The target is a DUF7007 domain-containing protein from Deinococcus, shown here as a sequence that may cover just one domain.

Target sequence: MGPDREELAPLPPQEVSPWGVVTFQEEVMPGVIFVETGSHGGYHLSPAVNERIPAPVRRANGYYEQDIEAALCAYFVPFPGANPTDVQVVLETQFPEIYAGIMRGDFKN

Starting design, a 74-residue minibinder: HRKSILEILIDLFYFFLFQHDFDKALLYKDAAIDYAKSTGEYTEERQGALERLLAYGRERAERRAERRNGEERQ

Folding the sequences together gives this model.
């Protein structure tokens, strides 16, 4: 199965996340899964979708924490429910060097 | 690099949001918005984003608690 077909296939269910045992998960678009534990949650990106995020920004394990890190993936891989204005505010306030790079055009393509 | 007062207030908002201390997150959101208005740094977009982040955090915490309570009833 090639990378394009992996992007189209659902991610397999995960039992464990960086925040603990998964108690809820829901695919919000192909290759982007919202994942929750009893205490926290975030987004799990398939390897193919995660490759769309520039390497200096990318989390190697494909997991992005729901409140702050989600802005990193949602900017480069927009998904339903991610408000673009909110994403940019989080980037500007919590990742100012990345935001400045975006504004300069450092992350083309 | 020195953080401005506004940057500190926003960092405290995110810190308490991440800790799920939504009462303190609300306190620092309001303080940050009031400070931004006083310095001319206010935008409606910034206020709306912080309000939605807080609302979503509360909603997610409630949903997790509801799932836990539903499982305990089984």
């Amino acid at each position: 199965m090639g990378p394009d077909r992996e992007e189209l296939a659902p991610l397999p269910p995960q039992e464990v996340s960086p925040w603990g045992v998964v108690t809820f998960q829901e695919e919000v678009m192909p290759g982007v899964i919202f994942v929750e534990t009893g205490s926290h949650g975030g987004y799990h990106l398939s390897p193919a979708v995660n490759e769309r995020i520039p390497a200096p920004v990318r989390r190697a394990n494909g997991y992005y924490e729901q409140d702050i890190e989600a802005a990193l993936c949602a900017y480069f891989v927009p998904f339903p429910g991610a408000n673009p204005t909110d994403v940019q505010v989080v980037l500007e306030t919590q990742f100012p060097e990345i935001y400045a790079g975006i504004m300069r055009g450092d992350f083309k393509n | 690099h020195r953080k401005s007062i506004l940057e500190i207030l926003i960092d405290l908002f995110y810190f308490f949001l991440f800790q799920h201390d939504f009462d303190k997150a609300l306190l620092y959101k309001d303080a940050a918005i009031d400070y931004a208005k006083s310095t001319g740094e206010y935008t409606e977009e910034r206020q709306g984003a912080l309000e939605r982040l807080l609302a979503y955090g509360r909603e997610r915490a409630e949903r997790r608690a509801e799932r836990r309570n539903g499982e305990e009833r089984q």

The target site combines a helical stretch (T85, D86, V89, V90, E92, T93, Q94), strand residues including F24, F34, E36 and Y43, and loops spanning T37 to H40 and Q66 to I68. Nonpolar and acidic side chains are interspersed across it. All structures and outcomes here are computed rather than measured, with effects on binding inferred from how the modelled interfaces score.

## Step 1: R60H

The starting design is the first incumbent, the best design so far, on which each new variant is built and against which it is judged. It cannot be placed reliably on the target, so binder R60, in helix 3, has no assignable partners. With histidine there, the design ranks lower. Its placement stays uncertain, leaving no contacts to explain the drop.

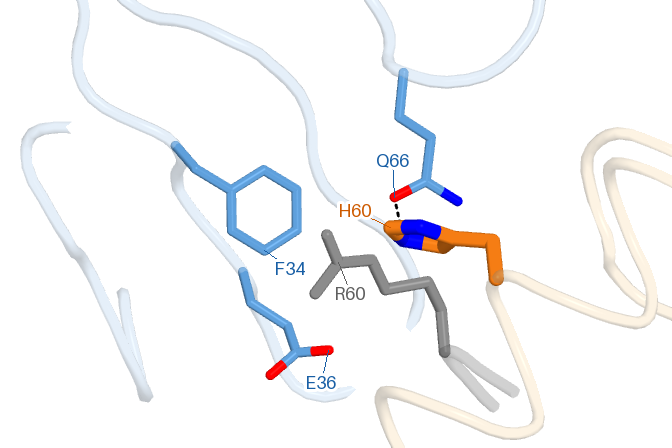
R60H, with the old side chain in gray, the new one in orange and target F34, E36 and Q66 in blue. Each close-up shows one of several predicted models, with close polar atoms joined by dashes; the text goes by what most predictions agree on, which may be fewer bonds.

## Step 2: A49H and R63I

Binder A49 becomes histidine and R63 becomes isoleucine, both in helix 3 and without defined contacts. The pair is predicted to impair binding. No dependable complex emerges, and the two effects cannot be separated.

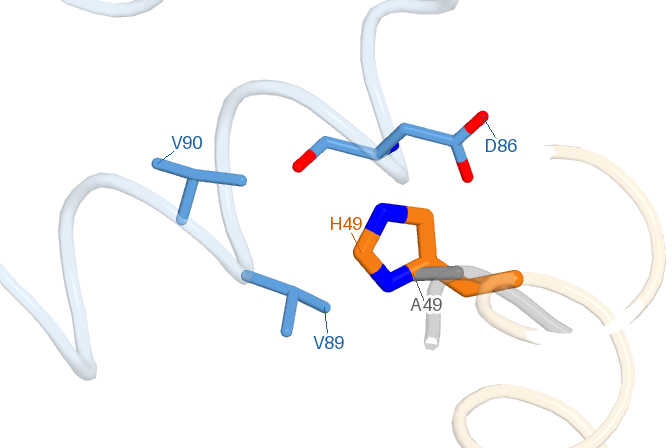
A49H with target D86, V89 and V90.

## Step 3: R52Y and R63Y

Tyrosines replace two arginines of binder helix 3, neither with a known partner. Predicted affinity falls. Trading these positive charges for rings leaves the binder's position unresolved.

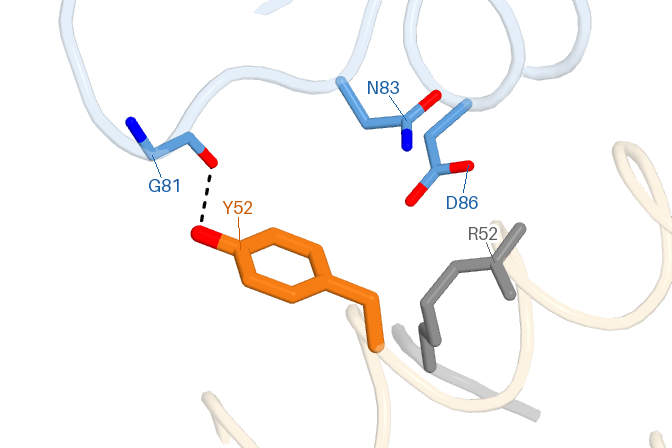
R52Y with target G81, N83 and D86.

## Step 4: L53Y

Binder L53, another helix 3 residue without assigned contacts, gives way to the larger, more polar tyrosine. The replacement is predicted to be damaging, and the model is too uncertain to show why.

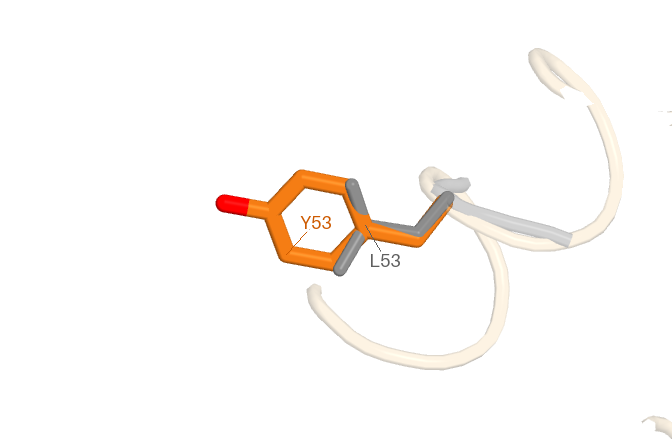
L53Y, with the old binder laid onto the new pose and no target residue near enough to draw.

## Step 5: A49F

The methyl group of binder A49, whose partners are still undefined, gains a phenyl ring. This variant ranks lower and finds no settled orientation. The starting design remains the incumbent.

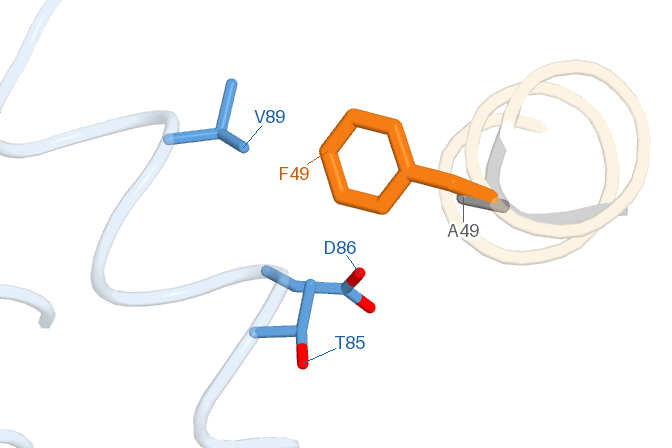
A49F with target T85, D86 and V89, the old binder superimposed on the new pose.

## Step 6: Y14T and R63I

Binder Y14 in helix 1 shrinks to threonine, while R63 in helix 3 becomes isoleucine. Neither old residue has established contacts. The modelled interaction gets weaker, with no reliable structure to implicate either replacement.

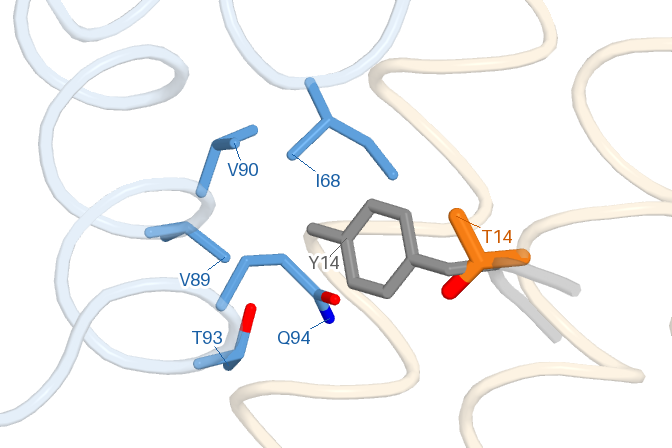
Y14T with target I68, V89, V90, T93 and Q94.

## Step 7: F18T

Binder F18, a helix 1 aromatic with no assignable partner, becomes a small, polar threonine. Predicted affinity rises sharply, and this variant becomes the incumbent. The complex is now well defined, with T18 resting against target D67 and I68. A phenyl ring may be too bulky to let the helix approach this loop, whereas threonine offers a compact methyl group and a hydroxyl compatible with an acidic neighbour.

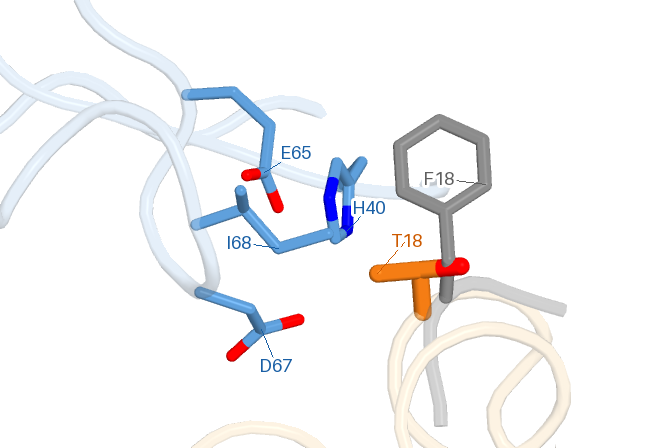
F18T with target H40, E65, D67 and I68.

## Step 8: I10L and L17Y

In binder helix 1, I10 touches target T93 and L17 lies against target D67. They become leucine and tyrosine, respectively. The combination is predicted to be severely damaging.

L10 only grazes T93, while Y17 stays on D67. Binder T18 loses its contact with D67, and binder H20 gives up a hydrogen bond to the target S39 backbone and its packing against H40. D67 instead takes a hydrogen bond from H20 and a salt bridge from binder R60. The fit around the loops seems disturbed, though neither replacement can be blamed alone.

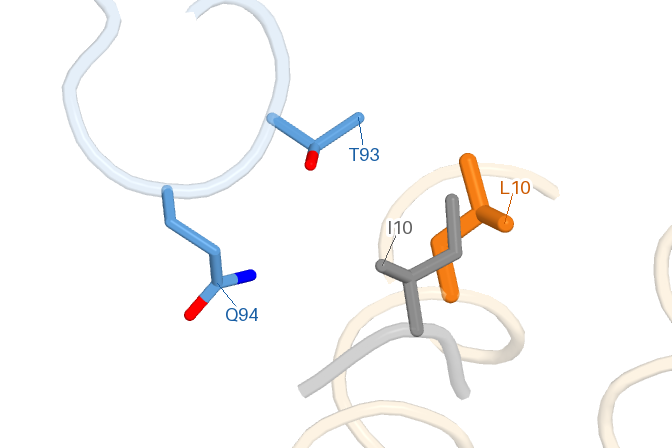
I10L with target T93 and Q94.

## Step 9: L17I and H20Y

Binder L17, on target D67, becomes isoleucine, and binder loop residue H20 becomes tyrosine. The histidine hydrogen-bonds to the target S39 backbone and to H40, against which it also packs. The variant ranks far lower.

I17 still meets D67, but Y20 bonds to target Q66. Binder R64 trades its salt bridge with target E36 for hydrogen bonds to the T37 and G38 backbone. Binder Y14 loses its bond to target T93, and R60 again pairs with D67. The new polar contacts may reflect a less favorable seating, with each replacement's share unknown.

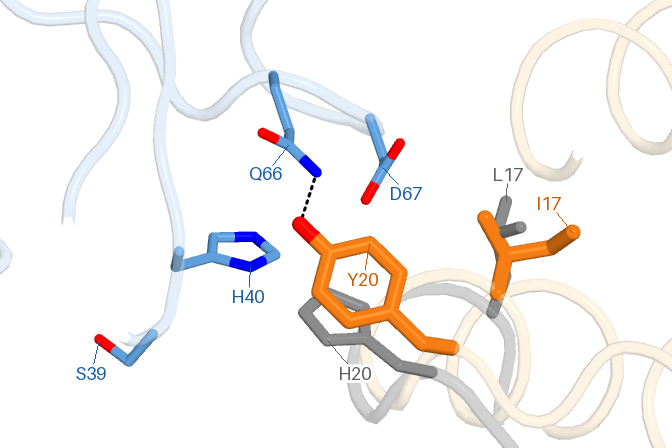
H20Y and L17I with target S39, H40, Q66 and D67.

## Step 10: R60Y

In the incumbent, binder R60 lies against target F34 and hydrogen-bonds to Y43. Putting tyrosine there is predicted to impair binding greatly, and the complex loses its defined arrangement. A rigid ring probably cannot reproduce arginine's flexible reach to both partners.

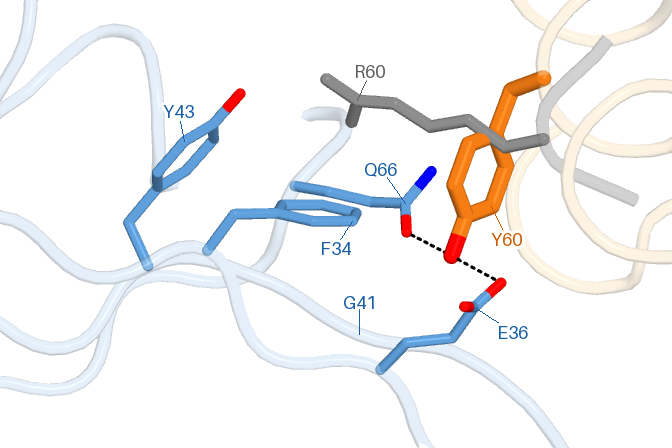
R60Y with target F34, E36, G41, Y43 and Q66.

## Step 11: R60Q

The same arginine, partner to target F34 and Y43, now becomes glutamine. The modelled interaction gets much weaker. Q60 only brushes target F34, E36 and Q66, while Y43 bonds to binder Y56 instead. Alongside the histidine and tyrosine results, this suggests that hydrogen-bonding ability is insufficient and that arginine's length, perhaps also its charge, matters.

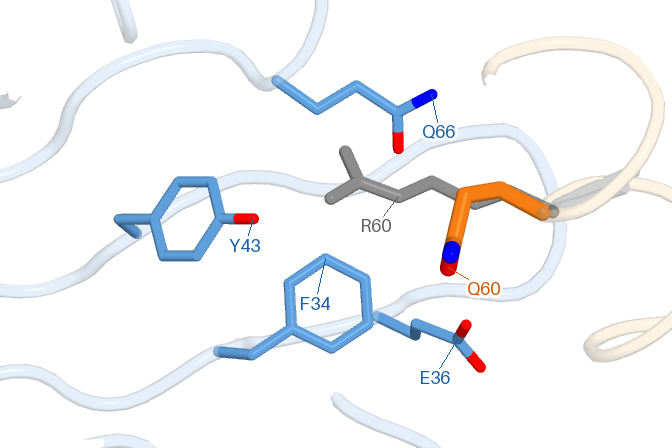
R60Q with target F34, E36, Y43 and Q66.

## Step 12: Y56Q and E66R

Binder Y56 becomes glutamine and E66 becomes arginine. Both sit in helix 3 without persistent target contacts. Together the replacements are predicted to be advantageous, and they join T18 in the new incumbent.

Neither new side chain engages the target consistently. Elsewhere, binder R63 gains a salt bridge to target E36, while the binder loses the Y14 hydrogen bond to T93, the R46 salt bridge to E92 and the R52 packing against D86. A more positive binder may suit this acidic site, but the contacts do not clearly explain the gain or single out either replacement.

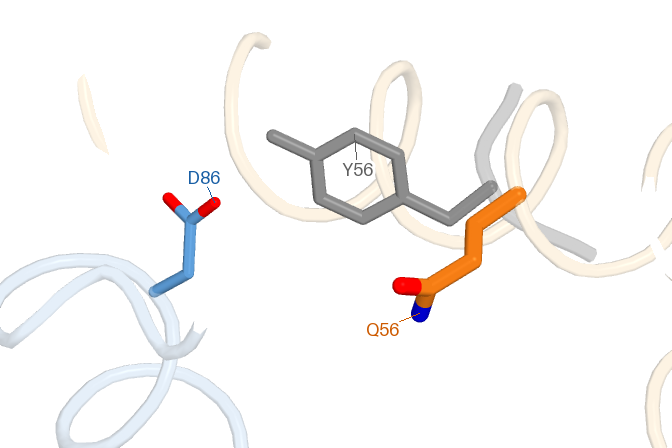
Y56Q with target D86.

## Step 13: Y14F

Binder Y14 nestles against target I68, V90 and Q94, and phenylalanine removes only its hydroxyl. Predicted affinity rises, so F14 is carried forward. The ring keeps the same partners. Binder H20 now also packs against target S39, and the R46 bridge to E92 and R52 packing against D86 return. The hydroxyl, no longer bonded to T93, plausibly cost more to bury than it contributed.

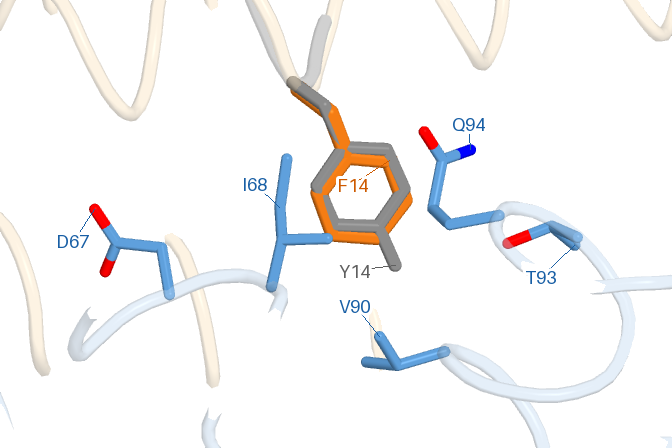
Y14F with target D67, I68, V90, T93 and Q94.

## Step 14: F14K

Lysine replaces the binder ring that contacts target I68, V90 and Q94. The design ranks far below the incumbent. K14 finds no lasting partner, and the binder sits differently on the target. A flexible, charged side chain is probably a poor match for this largely nonpolar patch.

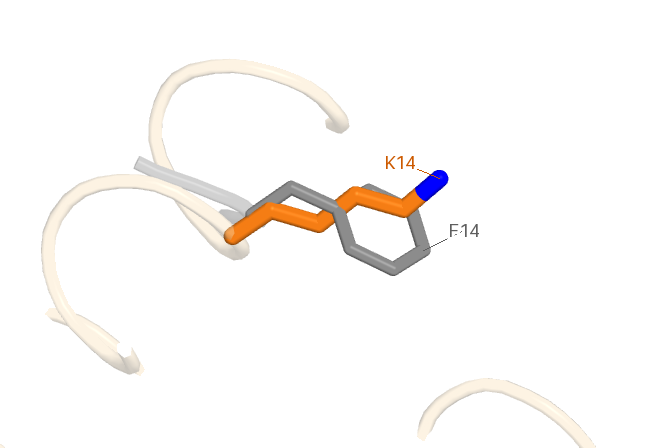
F14K, with the old binder overlaid on the new pose and no target residue within drawing distance.

## Step 15: Q19N

Binder Q19, a helix 1 residue with no regular target contact, is shortened to asparagine. The replacement is predicted to be tolerated, with essentially no change in rank, and the incumbent stays. N19 likewise lacks a partner, which probably explains the indifference.

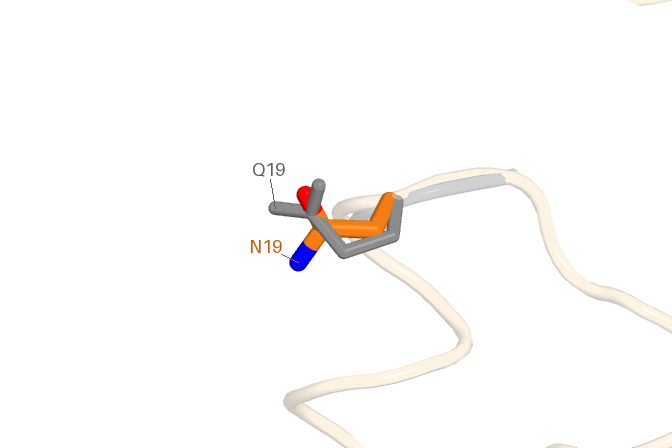
Q19N, with no target residue close enough to show.

## Step 16: H20T

Binder H20, which packs against and hydrogen-bonds to target S39 and H40, becomes threonine. Predicted affinity holds about level, and the incumbent keeps histidine. T20 makes only glancing contact with S39, but binder R64 picks up a hydrogen bond to the S39 backbone and packs against H40. That handover may offset the lost contacts.

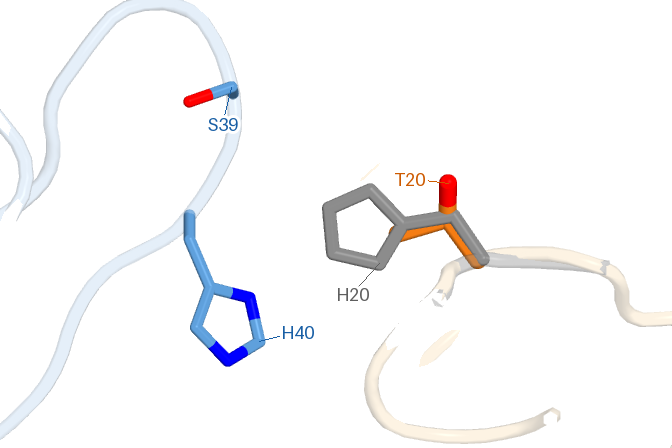
H20T with target S39 and H40.

## Step 17: F14Y and A49F

Binder F14, on target I68, V90 and Q94, returns to tyrosine, while binder A49, tucked against target D86 and V89, becomes phenylalanine. Predicted affinity falls steeply, and the binder can no longer be placed reliably. The step 12 design has Y14 and a defined complex, and differs from this variant only at position 49. That implicates A49F in the lost placement, probably because a ring crowds the target helix.

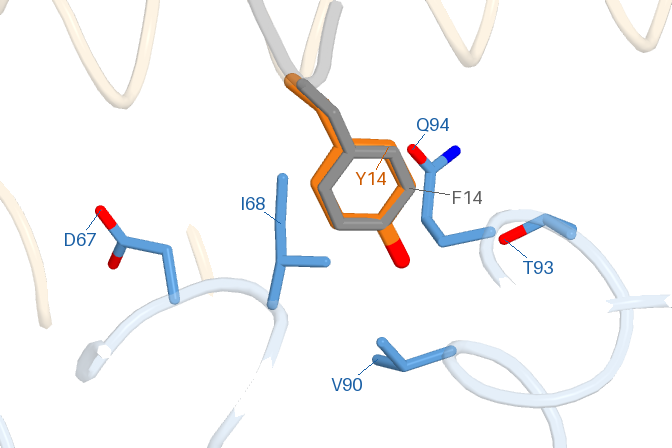
F14Y with target D67, I68, V90, T93 and Q94.

## The final incumbent

The best design is the step 13 variant, carrying Y14F, F18T, Y56Q and E66R. It ranks far higher than the start and has a confidently predicted interface.

Final sequence: HRKSILEILIDLFFFFLTQHDFDKALLYKDAAIDYAKSTGEYTEERQGALERLLAQGRERAERRARRRNGEERQ

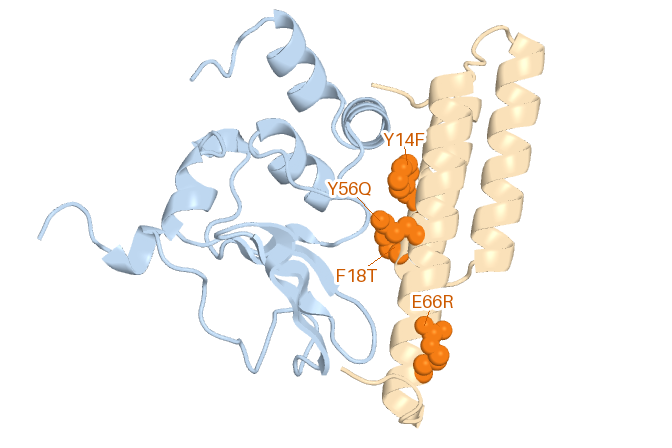
The whole final complex, with the target pale blue, the binder pale orange and side chains that differ from the start as orange spheres.

## What this target wants from a binder

On binder helix 1, the predictions favor a nonpolar ring at position 14, against target I68, V90 and Q94, and a compact residue such as threonine at 18, against D67 and I68. Around these, binder I10 meets T93, D11 hydrogen-bonds to Q94 and L17 meets D67, though their individual contributions are untested.

On helix 3, they favor arginine at 60, reaching target F34 and Y43, and a small residue at 49, beside D86 and V89, with binder L53 against V90. Further binder arginines complement the target's acids: R46 pairs with E92, R52 with D86, and R64 and R67 with E36. Binder position 19 accepts asparagine and 20 accepts threonine, while Q56 and R66 are favored as a pair despite lacking persistent contacts.

The models argue against bulky rings at binder positions 18 and 49, lysine at 14 and replacing R60. They also disfavor the pairs I10L with L17Y and L17I with H20Y, where new hydrogen bonds and salt bridges accompany much weaker predicted binding.